The target is a Roadblock/LC7 domain-containing protein from Thermogladius, and the site in question sets a binder two problems at once. Part of it is a greasy surface built from helices, rich in leucine and alanine, where a partner has to bury nonpolar side chains snugly. Beside that lies a strand whose backbone can pair with a strand from the binder. Charged residues of both signs are scattered around these surfaces, so a misplaced charge could be costly and a well-placed one useful. The binder is a small protein of 86 residues. Its structures, and every verdict on whether a change helps, hurts or does nothing, are computed, not measured; whether any of these designs really binds is unknown.

Target sequence: MEEAVLIVMDLNGRVMNFAADLNTPRELIESLSKLGYGAHKALSGLAAMVGLGGVGKIDFEVEGLHITVSQQAGRIIVVAHRALREVAGRGGAVAET

Starting binder sequence: MKKEEMVKKAIKLVKENPKEIFNSLEGVGILIGLRLLEVVLALDPDKENAKIKVSAYFDNAKPPIEFTVTVRFLENDEIDISVKEN

Predicted starting complex, target first:
């Protein structure tokens, strides 16, 4: 699997470390980190207002990309990977891409 | 105006009104949609729309809160964002 990204951030959204394959655009790393921090902060704020407690995990599915944002040990962790087995080949009954 | 700049401008406007955004699922969904658009544009700069499924797990909620955000670039340099709770 060559399309996995892992990002570890502090609670202020500063990237402490990341791991990605060699072909991963830097812009993707930056946008994923901003998404992870932004979504975590926004949903945590909403949860505090309505009494839902803290945010454990947030899952996103977009454009064949699966993104998970979680908080562990005082860090925000973003994992992103492609769902490479959603459509088996391009032949047969499926014509879309 | 480039799509990347449209998204950054929209995010700036959203962040200037935090109380109006963080007090509802729709407001939170708008911010999430805009941040997801930045991700989508990093993958495909010519993308015109996206549909995003979100599942948020909270300590005191069972089951997770699920919503869908649909985003679309409009011809007048605006971004259409729709948030639908499941």
């Amino acid at each position: 699997m060559e399309e996995a990204v892992l990002i570890v951030m502090d609670l202020n959204g500063r990237v402490m470390n990341f791991a990605a394959d060699l072909n991963t655009p830097r812009e993707l790393i930056e946008s994923l980190s901003k998404l992870g921090y932004g979504a975590h902060k926004a949903l945590s704020g909403l949860a505090a207002m309505v009494g839902l407690g803290g945010v454990g995990k947030i899952d996103f599915e977009v454009e064949g990309l699966h993104i998970t944002v979680s908080q562990q040990a005082g860090r925000i962790i973003v994992v992103a990977h492609r769902a490479l087995r959603e459509v088996a080949g391009r032949g047969g009954a499926v014509a879309e891409t | 105006m480039k799509k990347e700049e449209m998204v950054k401008k929209a995010i700036k406007l959203v962040k200037e009104n935090p109380k109006e955004i963080f007090n509802s699922l729709e407001g939170v969904g708008i911010l999430i949609g805009l941040r997801l658009l930045e991700v989508v544009l990093a993958l495909d700069p010519d993308k015109e729309n996206a549909k995003i499924k979100v599942s948020a797990y909270f300590d005191n909620a069972k089951p997770p809160i699920e919503f869908t955000v649909t985003v679309r670039f409009l011809e007048n340099d605006e971004i259409d964002i729709s948030v639908k709770e499941n």

In the starting model, the binder's second helix lies on the greasy surface. Its Leu25, Val28 and Ile32 cover target residues Ala39, Ala42, Leu43 and Leu46, while Leu36 and Val39 reach target Leu35 and its surroundings. The binder's first strand runs beside the target strand, with backbone hydrogen bonds from Lys53 to target Glu61, from Ser55 to Asp59, and from Tyr57 to Gly56 and Lys57. At the edge, binder Lys47 forms a salt bridge with target Glu63.

The opening round takes Val54Arg, in the binder's first strand. Val54 rests against target Phe60, a nonpolar side chain meeting an aromatic one. The short version for Val54Arg: much worse binding is likely, and the starting design remains the working design. Arg54 still lies against Phe60, so the contact itself survives. The probable cost is placing a charged, much larger side chain where a compact nonpolar one sat.

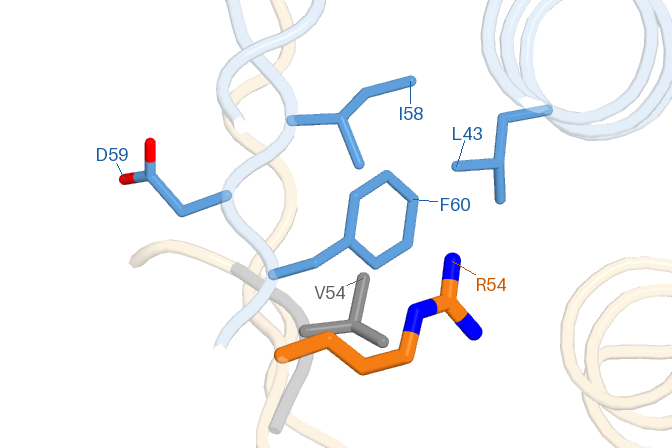
Val54Arg in close-up, with the old side chain gray, the new one orange and target residues Leu43, Ile58, Asp59 and Phe60 blue. In every panel, a dashed line is a polar contact in that particular model; the text counts only contacts that most of the models share.

The next round turns to the second helix with Leu36Phe. Leu36 packs against target Leu35, Phe60 and Val62, bridging the helical surface and the strand. If Leu36Phe is made, the binder is predicted to bind the target about equally well, so the working design stays as it is. Phe36 keeps Leu35 and Val62 and gains Ile67, but gives up Phe60. Nearby, Lys47 loses its packing on Glu63 and Ile52 its packing on Val62. These gains and losses may simply offset each other.

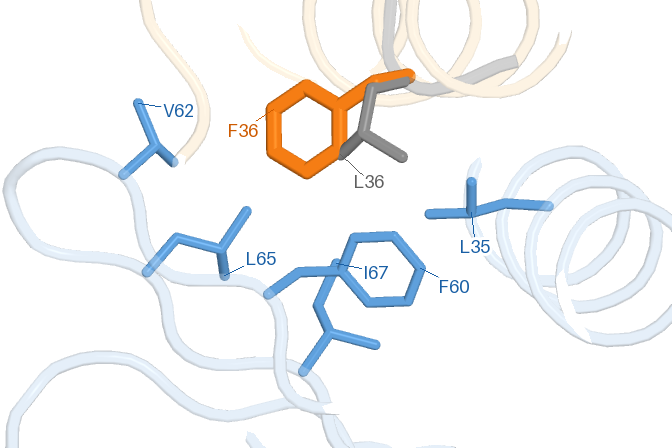
Leu36Phe in close-up, with target residues Leu35, Phe60, Val62, Leu65 and Ile67.

Glu85Gln follows, near the end of the binder's third strand. Glu85 has no steady contact with the target. Following Glu85Gln, binding to the target is predicted to be essentially unaltered, and the substitution is not carried forward. Gln85 makes no steady contact either. Removing one negative charge this far from the interface appears to matter little.

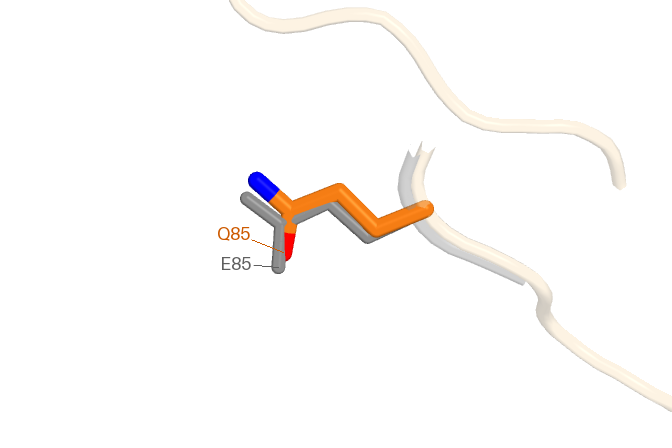
Glu85Gln in close-up, where no target residue is close enough to be drawn.

The substitution in this round is Lys51Pro, at the start of the binder's first strand. Lys51 only grazes target Glu61 and Val62. Given Lys51Pro, the variant is expected to fall short of the working design in binding the target, and it is dropped. Pro51 brushes the same two residues plus Glu63, and binder Val40 even gains packing on Val62. The contacts therefore don't account for the loss. Proline's rigid backbone, which lacks the usual N-H group, may suit this strand poorly.

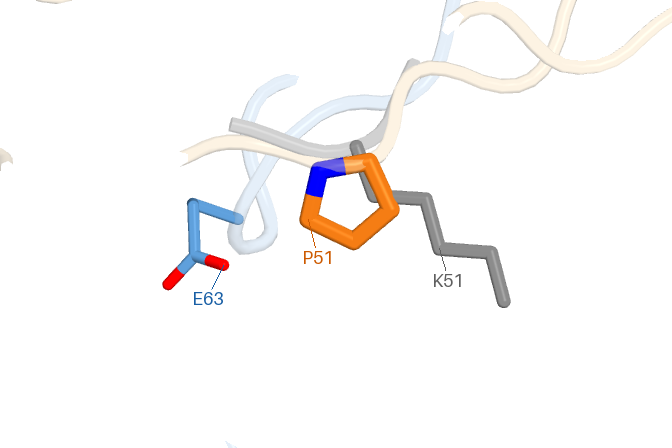
Lys51Pro in close-up, with target residue Glu63.

Phe67Leu moves to the binder's second strand. Phe67 packs on target Leu43, which the binder's second helix also covers. What is modeled in this case is Phe67Leu, and it appears to leave predicted binding to the target about where it was; the working design is kept. Leu67 no longer holds a steady contact with the target. With other binder residues still covering Leu43, this one aromatic contact is perhaps dispensable.

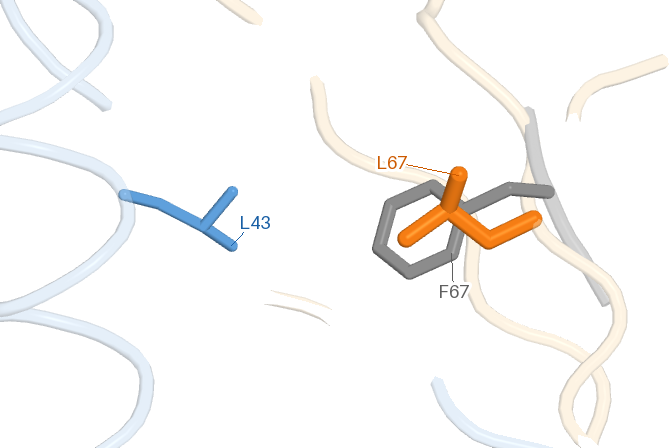
Phe67Leu in close-up, with target residue Leu43.

The following round tests Tyr57Met, in the first strand. Tyr57 contributes backbone hydrogen bonds with target Gly56 and Lys57, and its side chain packs on Lys57. The short version for Tyr57Met: likely no real change in binding, and no change to the working design. Met57 keeps both backbone hydrogen bonds but not the packing on Lys57, while neighboring Ala56 picks up contact with target Ile58. The backbone pairing probably counts for more here than the side chain does.

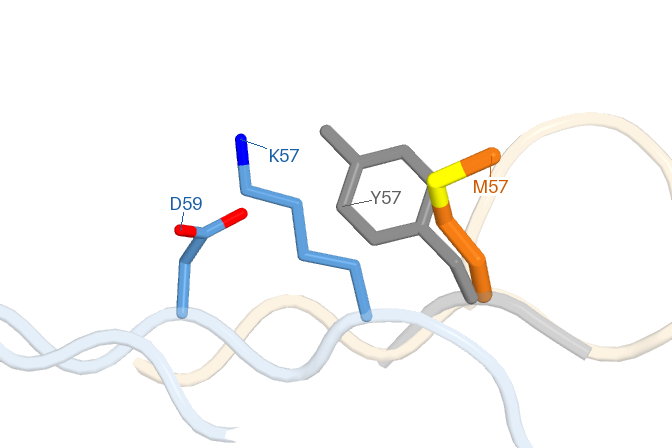
Tyr57Met in close-up, with target residues Lys57 and Asp59.

Two substitutions come together next: Leu36Arg in the second helix and Ile65Tyr in the second strand. Leu36 packs on target Leu35, Phe60 and Val62; Ile65 barely reaches target Leu52. If Leu36Arg and Ile65Tyr are made, the binder is predicted to bind the target far worse, so neither is kept. Arg36 has no steady contact, while Tyr65 packs on Glu63 and hydrogen-bonds to it. The binder also sits differently on the target. A charged side chain is a poor replacement for leucine in a nonpolar setting, but the pair was not separated, so the blame can't be assigned.

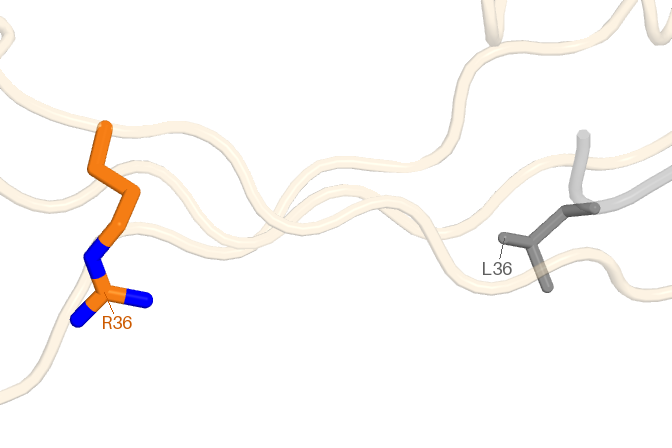
Leu36Arg in close-up, with the old binder laid onto the new pose and no target residue close enough to be drawn.

Lys51 comes up again, now as Lys51Met. As before, the lysine just grazes target Glu61 and Val62. Following Lys51Met, binding to the target is predicted to be nearly unaltered, and the working design stands. Met51 touches the same two residues just as lightly. The lysine's positive charge, then, seems not to be essential at this spot, despite Glu61 being near.

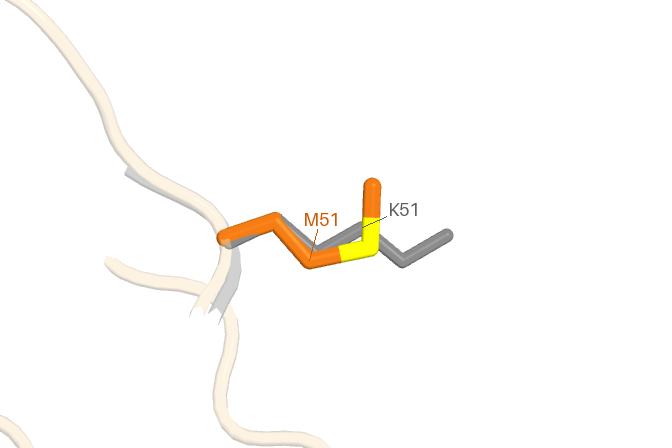
Lys51Met in close-up, where no target residue is close enough to be drawn.

This round pairs two charged positions, Glu4Lys in the first helix and Arg35Lys in the second. Glu4 sits near target Glu27, like charge facing like. Arg35 packs on target Lys34 and Leu35, with its own positive charge close to that of Lys34. Given Glu4Lys and Arg35Lys, the variant is expected to roughly equal the working design in binding the target, and it is set aside. Lys4 now packs on Glu27 and forms a salt bridge with it; Lys35 packs on Leu35 and Gly38. A salt bridge on an exposed rim may bring little net gain, since both charges give up water to form it.

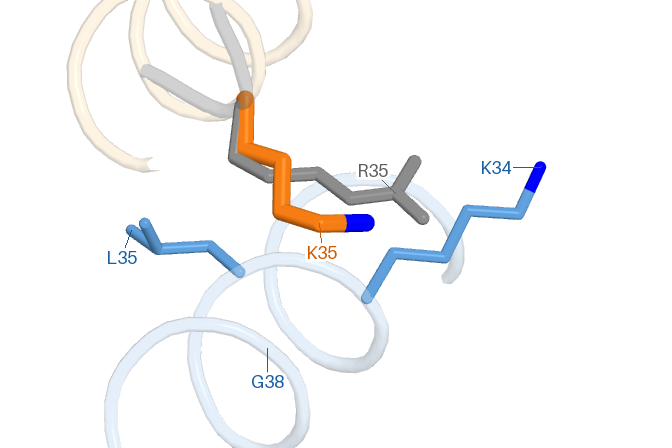
Arg35Lys in close-up, with target residues Lys34, Leu35 and Gly38.

Val28Phe and Lys51Ile are made together. Val28, in the second helix, packs on target Ala42, Leu43 and Leu46, while Lys51 grazes Glu61 and Val62. What is modeled in this case is Val28Phe with Lys51Ile, and it appears to impair predicted binding to the target; the working design is unchanged. Both new residues touch the same target residues as the old ones, so the contact pattern does not explain the loss. Phenylalanine's bulk may fit less comfortably against this close-packed surface, though the pair leaves that unproven.

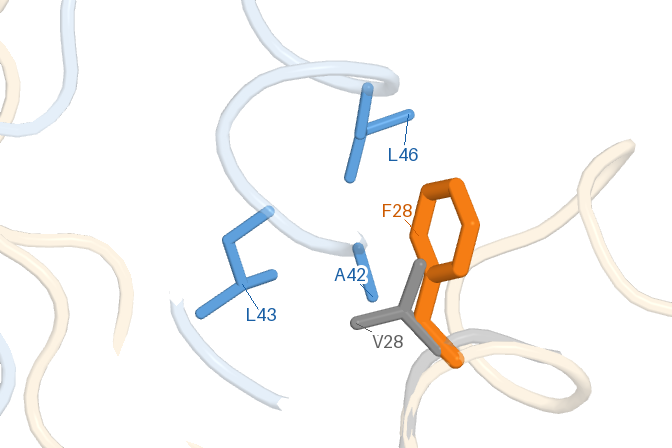
Val28Phe in close-up, with target residues Ala42, Leu43 and Leu46.

Ala10Gly in the first helix and Ile21Phe in the loop before the second are another joint change. Neither Ala10 nor Ile21 has a steady contact with the target. The short version for Ala10Gly with Ile21Phe: likely better binding. Both are carried forward into the working design. Gly10 and Phe21 don't contact the target steadily either, and the one listed difference is that Glu4 no longer sits close to Glu27. The contacts leave the gain unexplained; an effect within the binder's own fold is possible, and the two contributions remain unseparated.

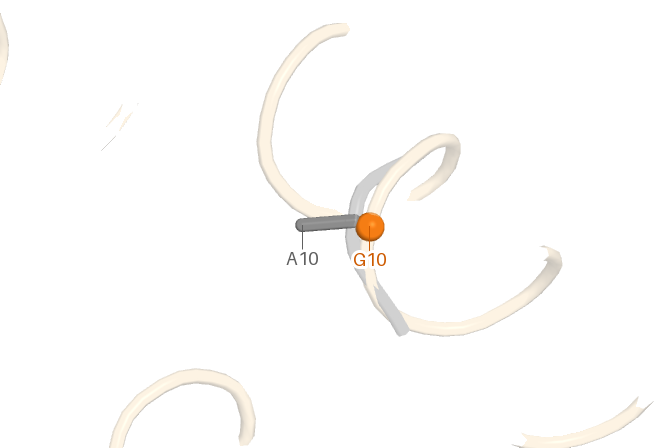
Ala10Gly in close-up, where no target residue is close enough to be drawn.

From this updated design, the next round makes Asn23Ser and Leu25Tyr, where the loop meets the second helix. Asn23 skims target Leu46 and Met49; Leu25 packs on Leu46. If Asn23Ser and Leu25Tyr are made, the binder is predicted to bind the target worse, and both are discarded. Ser23 skims the same residues. Tyr25 packs on Leu43 as well as Leu46, but Val28 loses its own packing on Leu46. The larger, partly polar tyrosine may be displacing a better nonpolar fit, though the serine could also contribute.

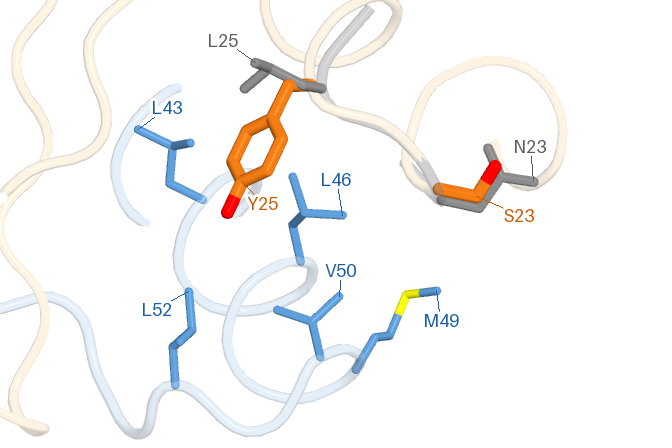
Leu25Tyr and Asn23Ser in close-up, with target residues Leu43, Leu46, Met49, Val50 and Leu52.

Phe22Met in the loop is combined with Ala56Met in the first strand. Phe22 packs on target Ala42, and the small Ala56 grazes Leu43, Lys57 and Ile58. Following Phe22Met and Ala56Met, binding to the target is predicted to be about unaltered, so the working design is retained. Met22 has only light contact with Ala42, Leu46 and Met49, whereas Met56 packs on Leu43 and Val55. Binder Phe58 loses Leu43 and Ala47, and Ile32 loses Phe60. New nonpolar contact seems to be bought at the expense of old.

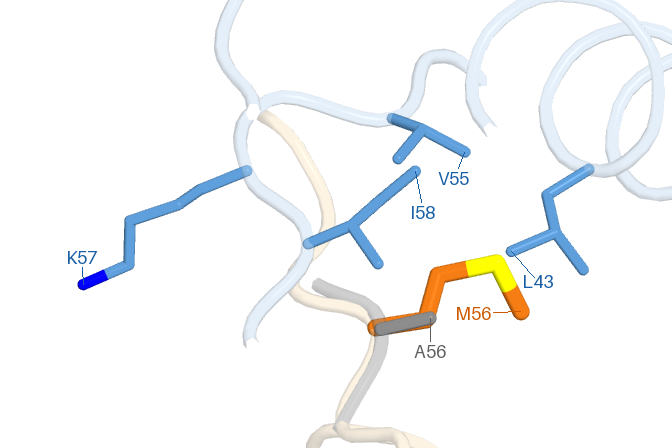
Ala56Met in close-up, with target residues Leu43, Val55, Lys57 and Ile58.

Tyr57 returns, this time as Tyr57Asp. The tyrosine's side chain packs on target Lys57, and its backbone hydrogen-bonds with Gly56 and Lys57. Given Tyr57Asp, the variant is expected to come out about equal to the working design in binding the target, and it is not adopted. Asp57 retains the backbone hydrogen bonds and packs on Gly56 rather than Lys57. As with methionine here, the preserved backbone pairing offers a plausible reason for the tolerance.

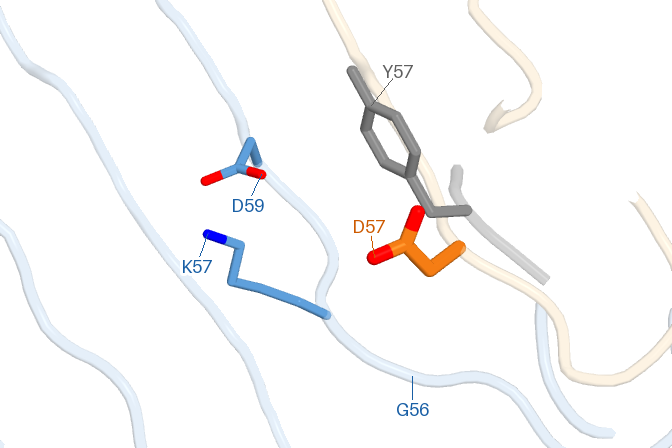
Tyr57Asp in close-up, with target residues Gly56, Lys57 and Asp59.

Two positions in the second helix change together in this round, Glu38Pro and Leu43Gln. Glu38 lightly touches target Ser31 and Lys34, and Leu43 packs on target Leu28. What is modeled in this case is Glu38Pro with Leu43Gln, and it appears to impair predicted binding to the target, so the working design continues without them. Pro38 touches only Ser31, and Gln43 swaps its packing on Leu28 for a hydrogen bond to target Arg82. Proline commonly disrupts helices, and glutamine is a polar stand-in for a greasy residue; either could be responsible.

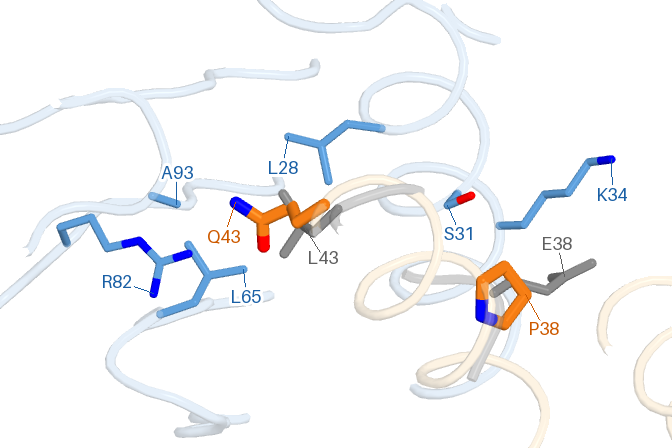
Leu43Gln and Glu38Pro in close-up, with target residues Leu28, Ser31, Lys34, Leu65, Arg82 and Ala93.

Ala56Lys puts a long, charged side chain into the first strand. Ala56 makes only slight contact with target Leu43, Lys57 and Ile58. The short version for Ala56Lys: much worse binding is likely, and the alanine stays. Lys56 packs on Leu43 and Ile58, while binder Phe58 loses Leu43. That loss also occurred with methionine at this position, at no clear cost, so it is unlikely to be the whole story. The positive charge, set among nonpolar residues and near target Lys57, is the likelier problem.

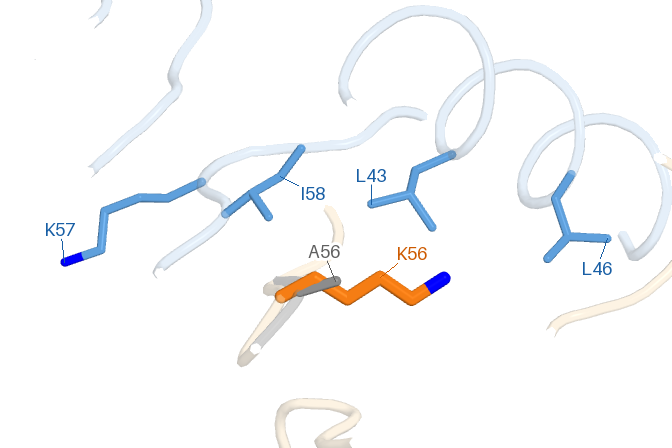
Ala56Lys in close-up, with target residues Leu43, Leu46, Lys57 and Ile58.

Leu36Met revisits the second helix. In the current working design, Leu36 packs steadily only on target Val62. If Leu36Met is made, the binder is predicted to bind the target better, and the methionine joins the working design. Met36 packs on Leu35, Phe60, Val62 and Ile67. A long, flexible, nonpolar side chain may be well suited to reaching all four at once; phenylalanine, tried earlier in the starting design, missed Phe60.

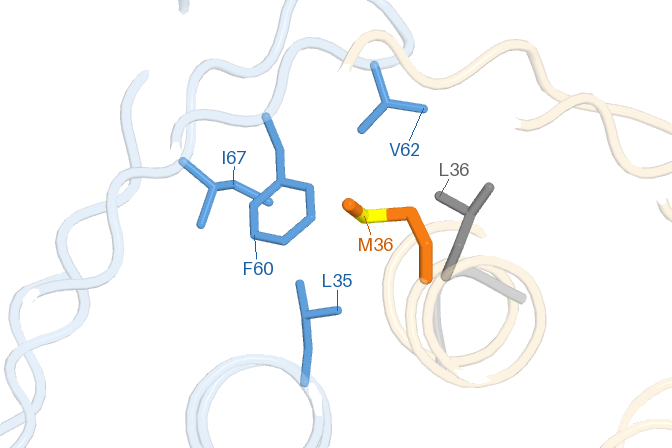
Leu36Met in close-up, with target residues Leu35, Phe60, Val62 and Ile67.

With Met36 in place, Leu25Met and Ala56Met are tried together. Leu25 packs on target Leu46, and Ala56 brushes Leu43, Lys57 and Ile58. Following Leu25Met and Ala56Met, binding to the target is predicted to be largely unaltered, and neither is carried forward. Met25 still packs on Leu46, and Met56 packs on Leu43 and Val55. Ile32 gains Leu43, but Phe58 loses Leu43 and Ala47, and Leu31 loses Gly38. Like-for-like nonpolar exchange, with contacts both won and lost, fits the flat result.

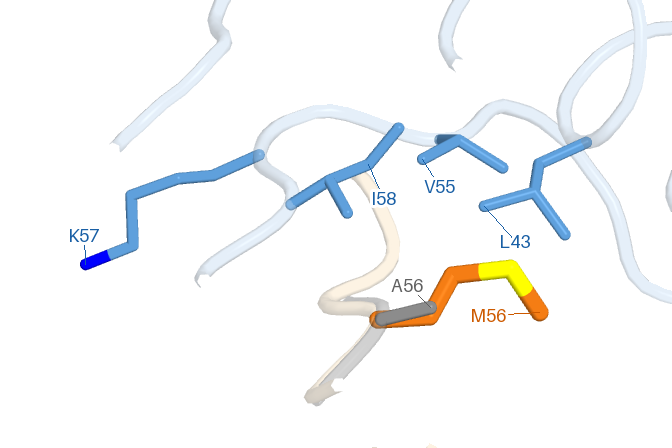
Ala56Met in close-up, with target residues Leu43, Val55, Lys57 and Ile58.

Phe22Met is now joined by Lys53Asn in the first strand. Phe22 packs on target Ala42, and Lys53 forms a backbone hydrogen bond with Glu61. Given Phe22Met and Lys53Asn, the variant is expected to match the working design closely in binding the target, and the design is left alone. Met22 only skims Ala42, Leu46 and Met49. Asn53 keeps the backbone hydrogen bond and adds another hydrogen bond to Glu61. Val40 gains Val62 while Leu31 loses Gly38, so small exchanges may again cancel.

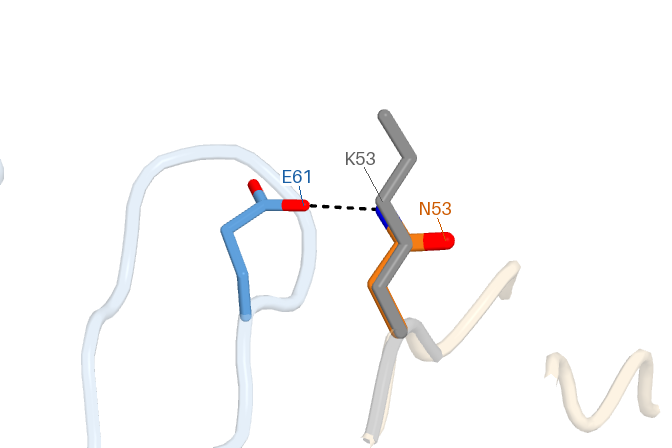
Lys53Asn in close-up, with target residue Glu61.

The best design overall is the one carrying Ala10Gly, Ile21Phe and Leu36Met. It is predicted to bind far better than the starting design, and its interface is modeled with confidence.

Final binder sequence: MKKEEMVKKGIKLVKENPKEFFNSLEGVGILIGLRMLEVVLALDPDKENAKIKVSAYFDNAKPPIEFTVTVRFLENDEIDISVKEN

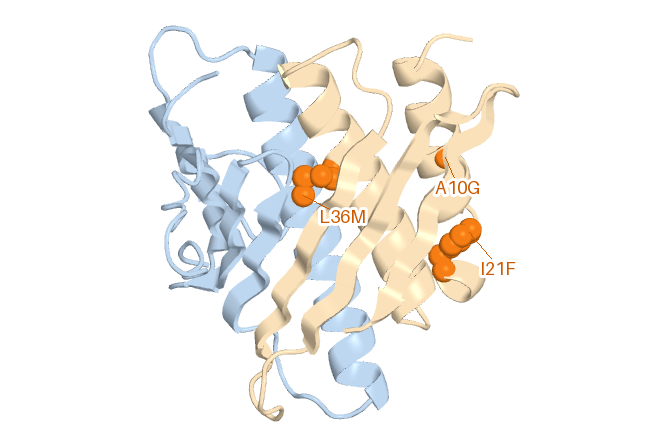
The whole final complex, with the target pale blue, the binder pale orange and the side chains that differ from the start shown as orange spheres.

What the predictions favor is a binder that meets this target with a nonpolar helix and a well-paired strand. On the helix, positions 25, 28, 32, 36, 39 and 43 carry much of the contact. Leucine or methionine looks acceptable at 25, valine serves at 28, and methionine is the preferred choice at 36, where it spans target Leu35, Phe60, Val62 and Ile67. The rounds with tyrosine at 25, phenylalanine at 28 and glutamine at 43 all came out worse, but each included a second substitution, so these are cautions rather than rules.

On the strand, the backbone pairing of Lys53, Ser55 and Tyr57 with the target is worth preserving. Position 57 then tolerates quite different side chains. Position 54 favors a compact nonpolar residue against target Phe60, and 56 accepts alanine or methionine; a positive charge at either is predicted to be very costly. Position 51 tolerates methionine in place of lysine but not proline. At the rim, a new salt bridge to target Glu27 brought no clear predicted gain in its paired test, while the one from Lys47 to Glu63 is present in the final model but was never tested directly. Finally, the gain from Ala10Gly with Ile21Phe is a reminder that residues without steady target contact can still matter, even when the model doesn't show why.